Mutating a minibinder against a Rhodoferax cyclic nucleotide-binding domain

The starting design is a 79-residue, three-helix minibinder set against a cyclic nucleotide-binding domain-containing protein from Rhodoferax. All structures and binding outcomes here are computed predictions, and none comes from an assay.

Target: MNSHFAELEPDVEPLGNVKDFVNEFISAVSAGTLLEGFTRRETLLLSGYLECFGVPRHATVLREGDESDFFAILVTGGAVITKLHDGAQKMICAINPGDLIGEMSMIDGQKRFASCITTVPSDFAVLTYDKFKALLADHPRLSNKVLLALLHTTTSRLSRATKELLPNLADFGFV

Starting design: SFRFTAAQYKALKQIAKLLGISLSEFLRRFLSFIDGMMKLVNDPETKKELEKLYKQFKKLADAVEKAGEEEFSYDDFLQ

Binder helix 2 lies centrally, with Phe33, Met37 and Leu40 covering a hydrophobic target surface that includes Ile107, Leu147 and Leu151. Beside them, the binder's Arg29 forms a salt bridge with target Asp108. Helix 1 reaches target Ile92, Phe113 and Leu158, while helix 3 meets Phe172 and Phe174 near the target's C-terminus.

Each variant is compared with the template, the best design up to that point. Residues numbered up to 79 are the binder's, and all higher numbers are the target's.

1. The bottom line on p.Ala11Glu, p.Ser32Asn, p.Asn42His and p.Leu50Tyr together is poorer predicted binding. In the template, Ser32 hydrogen-bonds to target Gln110, the loop residue Asn42 bonds to Asn144, Leu50 rests on Phe174, and Ala11 lies near Glu164. The variant cannot be placed reliably on the target. Disrupted hydrogen bonds or repulsion between glutamates could be responsible, but the four mutations cannot be separated.

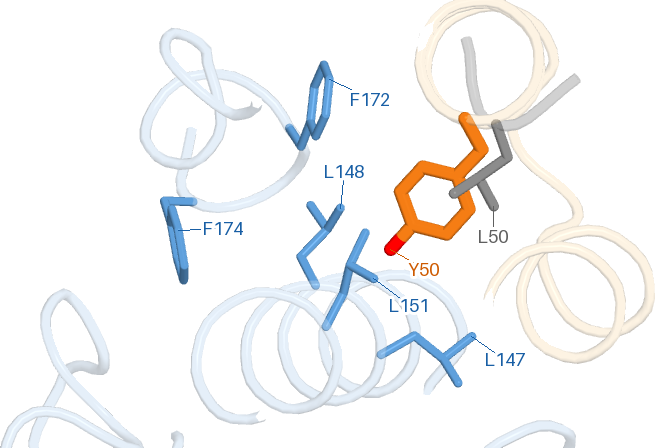
The p.Leu50Tyr site with target Leu147, Leu148, Leu151, Phe172 and Phe174, with the old side chain in gray, the new in orange and target residues in blue. Only one of the repeated predictions is pictured each time, with dashes for its possible hydrogen bonds; only those that persist from model to model count as bonds in the text.

2. For binding to the target, p.Leu40Ile is predicted to be harmful. Leu40, in helix 2, fits against target Ile107, Phe132 and Leu147, whereas the isoleucine variant has no dependable docked position. The two side chains are equally large and similarly hydrophobic, so shape probably matters: isoleucine branches nearer the backbone and may not reach into the same space.

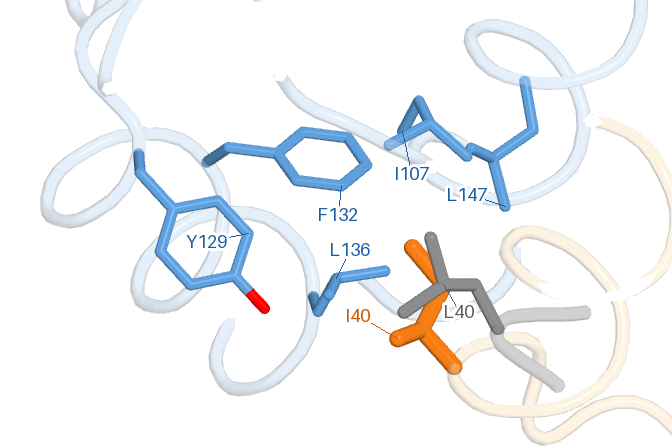
The p.Leu40Ile site with target Ile107, Tyr129, Phe132, Leu136 and Leu147.

3. Judged against the template, the variant with p.Ala11Gly and p.Leu19Tyr has a firmer predicted hold. Both sites are in helix 1. Gly11 only grazes the target, as alanine did, and Tyr19 keeps leucine's partners, Lys83, Ile92 and Phe113. A broad ring may cover this patch of strands and loop better, though neither mutation is tested alone. Elsewhere, Ser32 gains a hydrogen bond to target Asp108 and Leu18 leaves Ala161. Both mutations join the template.

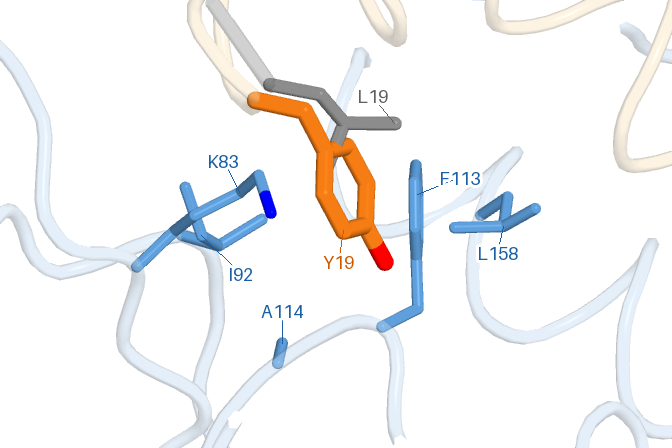
The p.Leu19Tyr site with target Lys83, Ile92, Phe113, Ala114 and Leu158.

4. When p.Leu18Ala and p.Arg29Tyr are modeled together, the complex is destabilized. Leu18 had leaned on target Ile92. Arg29 had supplied the salt bridge to Asp108 and hydrogen bonds to Ser105 and the Lys111 backbone, which an uncharged, rigid tyrosine is unlikely to reproduce. No trustworthy arrangement emerges for the variant, so the arginine's loss is a plausible cause but an unproven one.

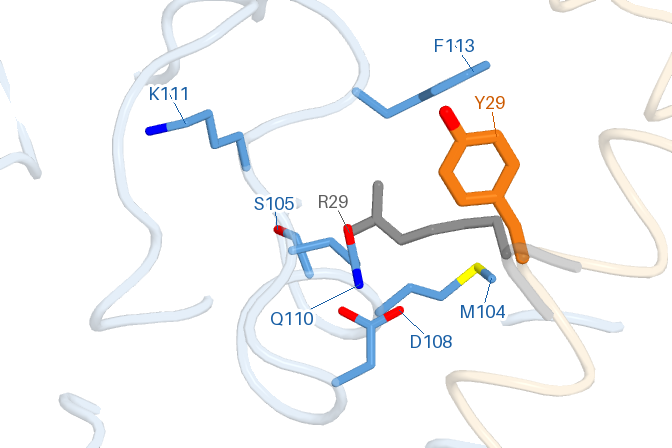
The p.Arg29Tyr site with target Met104, Ser105, Asp108, Gln110, Lys111 and Phe113.

5. The mutation p.Leu27Val yields a binder predicted to grip less firmly than the template. Neither residue at this helix 2 position keeps contact with the target, yet the binder shifts. Leu40 gains target Tyr129, while Tyr19 loses Lys83 and Ile92, and Ile15 loses Thr162. The effect appears indirect, perhaps because valine, being smaller and less suited to helices, alters how the binder's helices fit together.

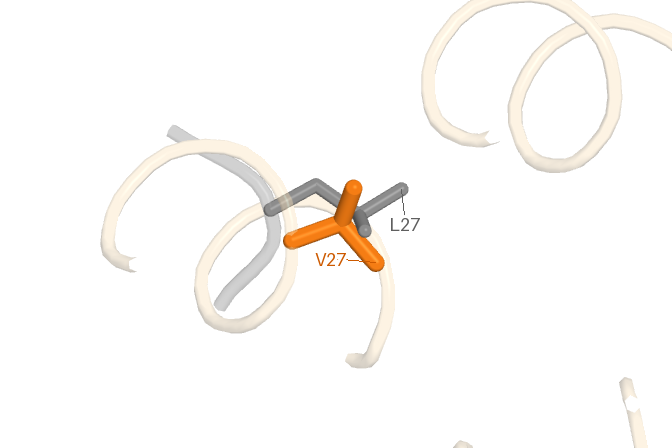
The p.Leu27Val site, with no target residue near enough to draw.

6. Introducing p.Gln8Ser, p.Ser32Lys, p.Leu53Met and p.Phe57Trp lowers predicted binding. Ser8 lacks glutamine's hydrogen bond to target Asp171, and Lys32 touches Gln110 without serine's bonds to it and Asp108. In helix 3, Met53 keeps Leu151 but loses Phe172, and Trp57 gives up Pro167. The binder settles differently, with Ile15 trading Leu158 and Thr162 for Phe172. Any of these losses could contribute.

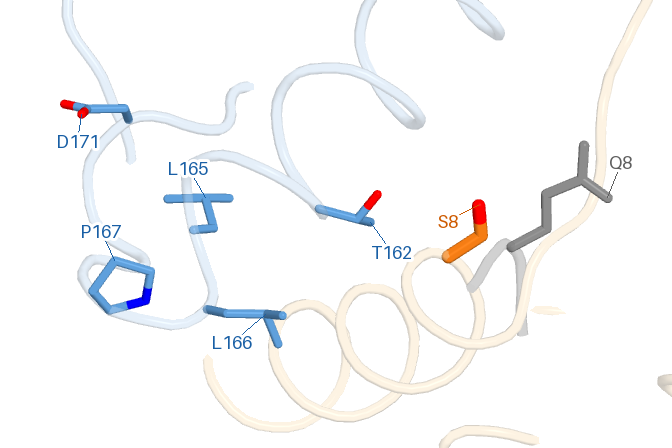
The p.Gln8Ser site with target Thr162, Leu165, Leu166, Pro167 and Asp171.

7. The bottom line on p.Phe33Thr is much poorer predicted binding. Phe33 sits mid-interface, spanning target Glu103, Met104, Ile107 and Leu151, and with threonine the binder's placement becomes uncertain. A small polar side chain probably leaves this largely hydrophobic hollow unfilled. Because the mutation stands alone, it marks Phe33 as a likely anchor.

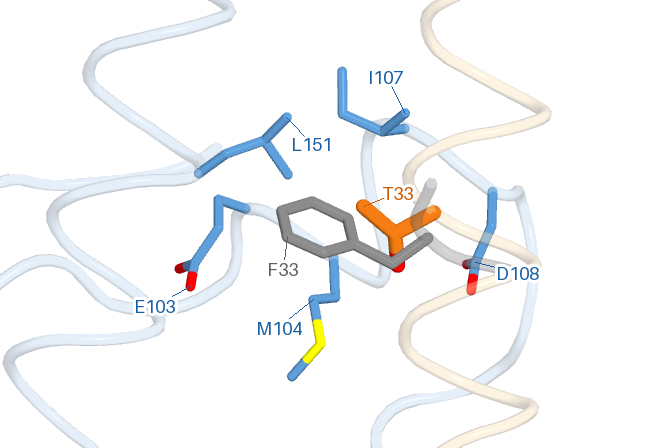
The p.Phe33Thr site with target Glu103, Met104, Ile107, Asp108 and Leu151.

8. For binding, p.Phe30Leu is predicted to be detrimental. The helix 2 ring had pressed against target Leu151 and Thr155, while leucine only brushes Thr155. Phe26 also loses target Phe113, and Ser32 its bond to Asp108. With the binder seated this way, leucine seems too short to bridge the gap.

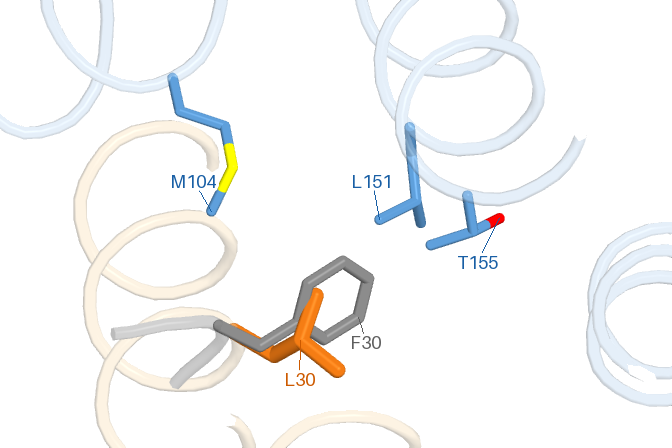
The p.Phe30Leu site with target Met104, Leu151 and Thr155.

9. Against the template, the variant with p.Gln14Ala, p.Phe26Ile, p.Met37Leu and p.Glu49Tyr has a firmer predicted hold. Positions 14, 26 and 49 all lose their target partners: Thr162 and Glu164, Phe113, and Phe174, respectively. Leu37 keeps methionine's Ile107, Leu147 and Leu151 but drops Leu150. The binder shifts, moving Phe30 from Leu151 to Leu158 and breaking Arg29's bond to the Lys111 backbone. These contacts, mostly losses, do not explain the gain. All four mutations are carried forward.

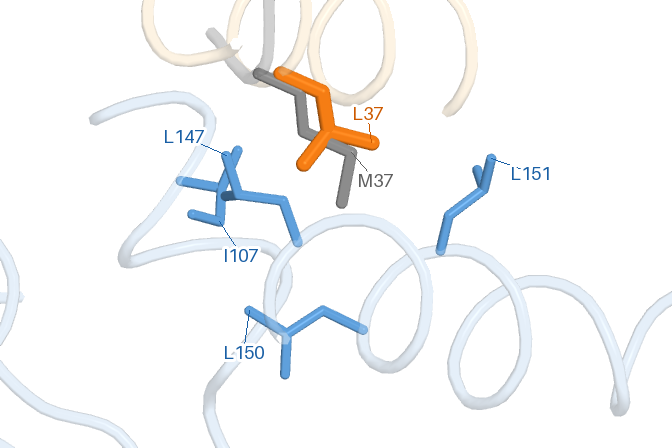
The p.Met37Leu site with target Ile107, Leu147, Leu150 and Leu151.

10. When p.Gly36Met is modeled, the complex is severely destabilized. Gly36 lies in helix 2, just within reach of target Ile107, and the methionine variant finds no convincing fit. What looks like room for more hydrophobic contact is probably a close approach between helices, where a long side chain gets in the way.

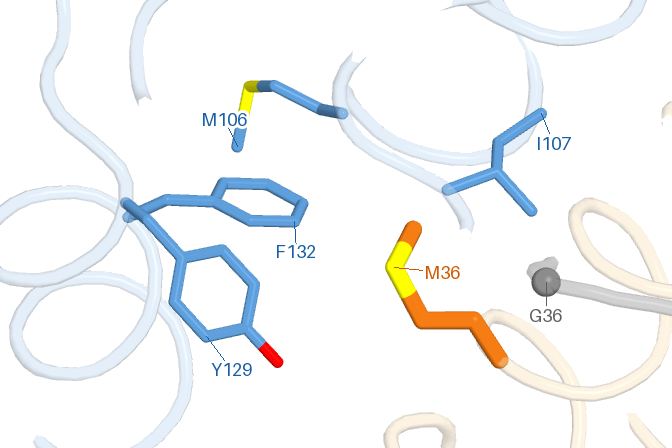
The p.Gly36Met site with target Met106, Ile107, Tyr129 and Phe132.

11. The mutation p.Leu53Val yields a binder predicted to grip more firmly than the template. Valine keeps leucine's contact with target Leu151. Around it, Tyr49 gains Leu148, Gln8 gains Leu158 and Ser32 bonds to Asp108, while Ile15 loses Leu158 and Arg29 loses Gln110. The shorter side chain may let helix 3 nestle closer. Val53 enters the template.

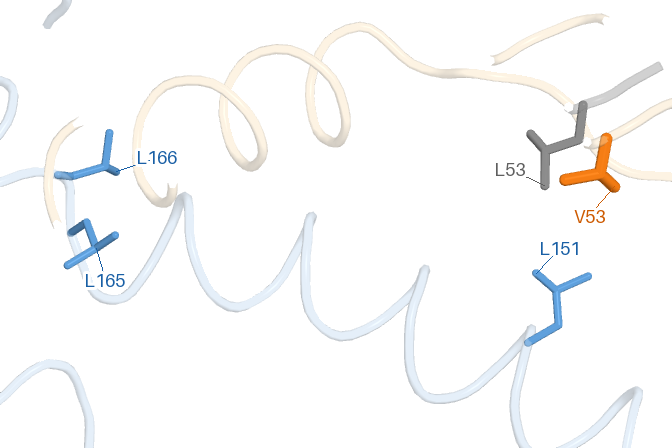
The p.Leu53Val site with target Leu151, Leu165 and Leu166.

12. Introducing p.Ala14Gly, p.Arg29Gln and p.Thr46Leu sharply lowers predicted binding. Gly14 loses alanine's faint contact with the target, and Gln29 rests on Phe113 with no salt bridge to Asp108. Leu46 adds Asn144, Phe172 and Phe174 to threonine's Leu148, but the binder shifts and hydrogen bonds from Ser32 to Gln110 and from Ala7 to Thr162 break. As in variant 4, Arg29's removal is suspect without being isolated, and glycine may also weaken helix 1.

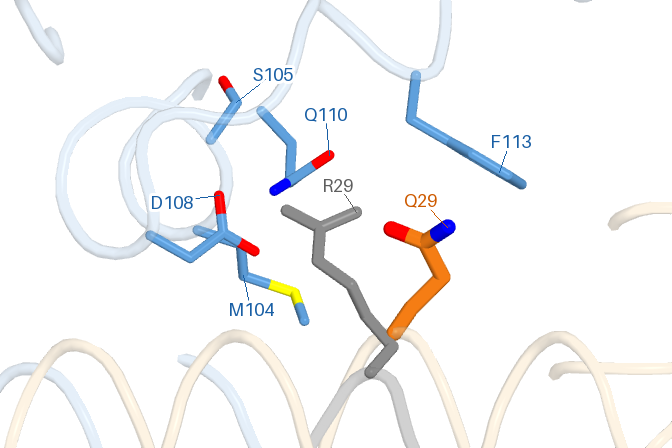
The p.Arg29Gln site with target Met104, Ser105, Asp108, Gln110 and Phe113.

13. The bottom line on p.Leu18Ala is improved predicted binding. Leucine's contacts with target Ile92 and Leu165 give way to a backbone hydrogen bond with Lys90, while Gly11 loses its bond to Thr162. Less bulk may let helix 1 approach the target's strand. The result casts more suspicion on p.Arg29Tyr in variant 4, although the template has since changed. Ala18 is kept.

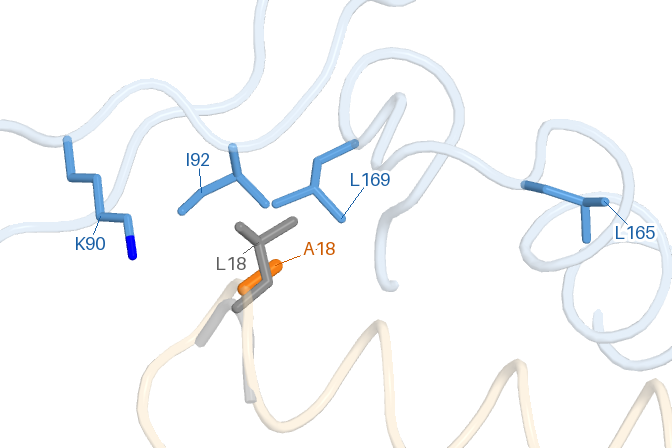
The p.Leu18Ala site with target Lys90, Ile92, Leu165 and Leu169.

14. For predicted binding, the pair p.Ala7Glu and p.Gly36Ser is inconsequential. Glu7 makes fuller contact with target Ser159 than alanine did, Ser36 meets Ile107 and Asp108, and Ala18 reaches Ile92. These additions bring no clear benefit, so the template stands. Position 36 apparently accommodates serine, at least in this pairing, although it did not accommodate methionine.

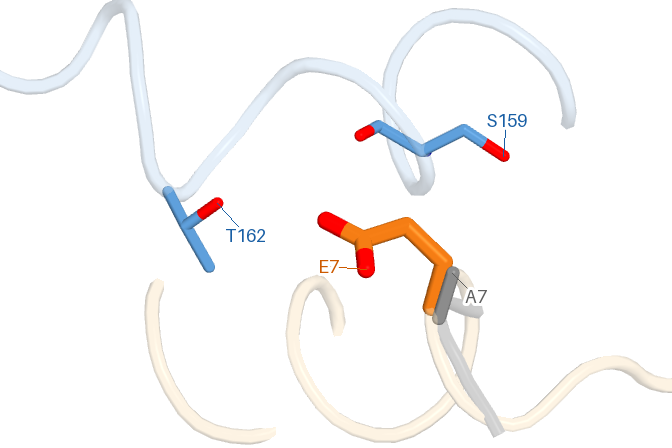
The p.Ala7Glu site with target Ser159 and Thr162.

15. Judged against the template, the variant with p.Phe30Ile, p.Val41Ala and p.Lys66Ala has a firmer predicted hold. Phe30 had lain against target Met104, Thr154 and Leu158, while isoleucine only skims Met104 and Leu158. Ala41, like valine, hardly meets Asn144 and Leu147, and position 66 stays off the interface. Nearby, Ile34 gains Leu151, and Asn42 gains hydrogen bonds to Ser143 and the Pro140 backbone, perhaps because less bulk lets helix 2 and its loop settle in. Shrinking Phe30 hurt in variant 8, so the different seating or the accompanying mutations may matter here. All three are retained.

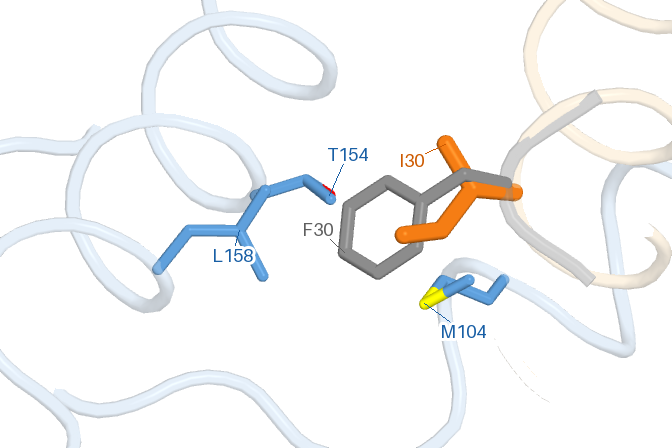
The p.Phe30Ile site with target Met104, Thr154 and Leu158.

Variant 15 is the best design overall, with a confidently modeled interface and far better predicted binding than the start. It carries p.Ala11Gly, p.Gln14Ala, p.Leu18Ala, p.Leu19Tyr, p.Phe26Ile, p.Phe30Ile, p.Met37Leu, p.Val41Ala, p.Glu49Tyr, p.Leu53Val and p.Lys66Ala.

Final design: SFRFTAAQYKGLKAIAKAYGISLSEILRRILSFIDGLMKLANDPETKKYLEKVYKQFKKLADAVEAAGEEEFSYDDFLQ

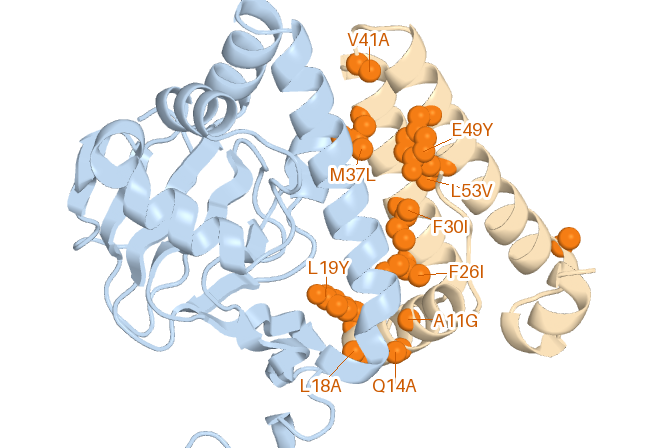
The whole final complex, with the target in pale blue, the binder in pale orange and side chains that differ from the start as orange spheres.

The predictions favor a hydrophobic helix 2 face, with a large ring at binder position 33 against target Met104 and Ile107, and leucine at 40 against Phe132 and Leu147. Leu37 fills the space between them. On the flanks, Tyr19 covers target Ile92 and Phe113, while Tyr49, Leu50 and Val53 gather around Leu151. At the polar edges, the favored designs keep Arg29 and Ser32 near target Asp108 and Gln110, and Asn42 near Ser143 and Asn144, though none of these three is tested alone.

Small side chains are favored where the partners seem to draw close: alanine at 18, valine at 53, and glycine or serine at 36. The models argue against a long residue at 36, a small polar one at 33, isoleucine at 40 and valine at 27, even though that position makes no steady target contact. The best size at 30 appears to depend on its surroundings, and throughout, fit is a better guide to predicted binding than added contact.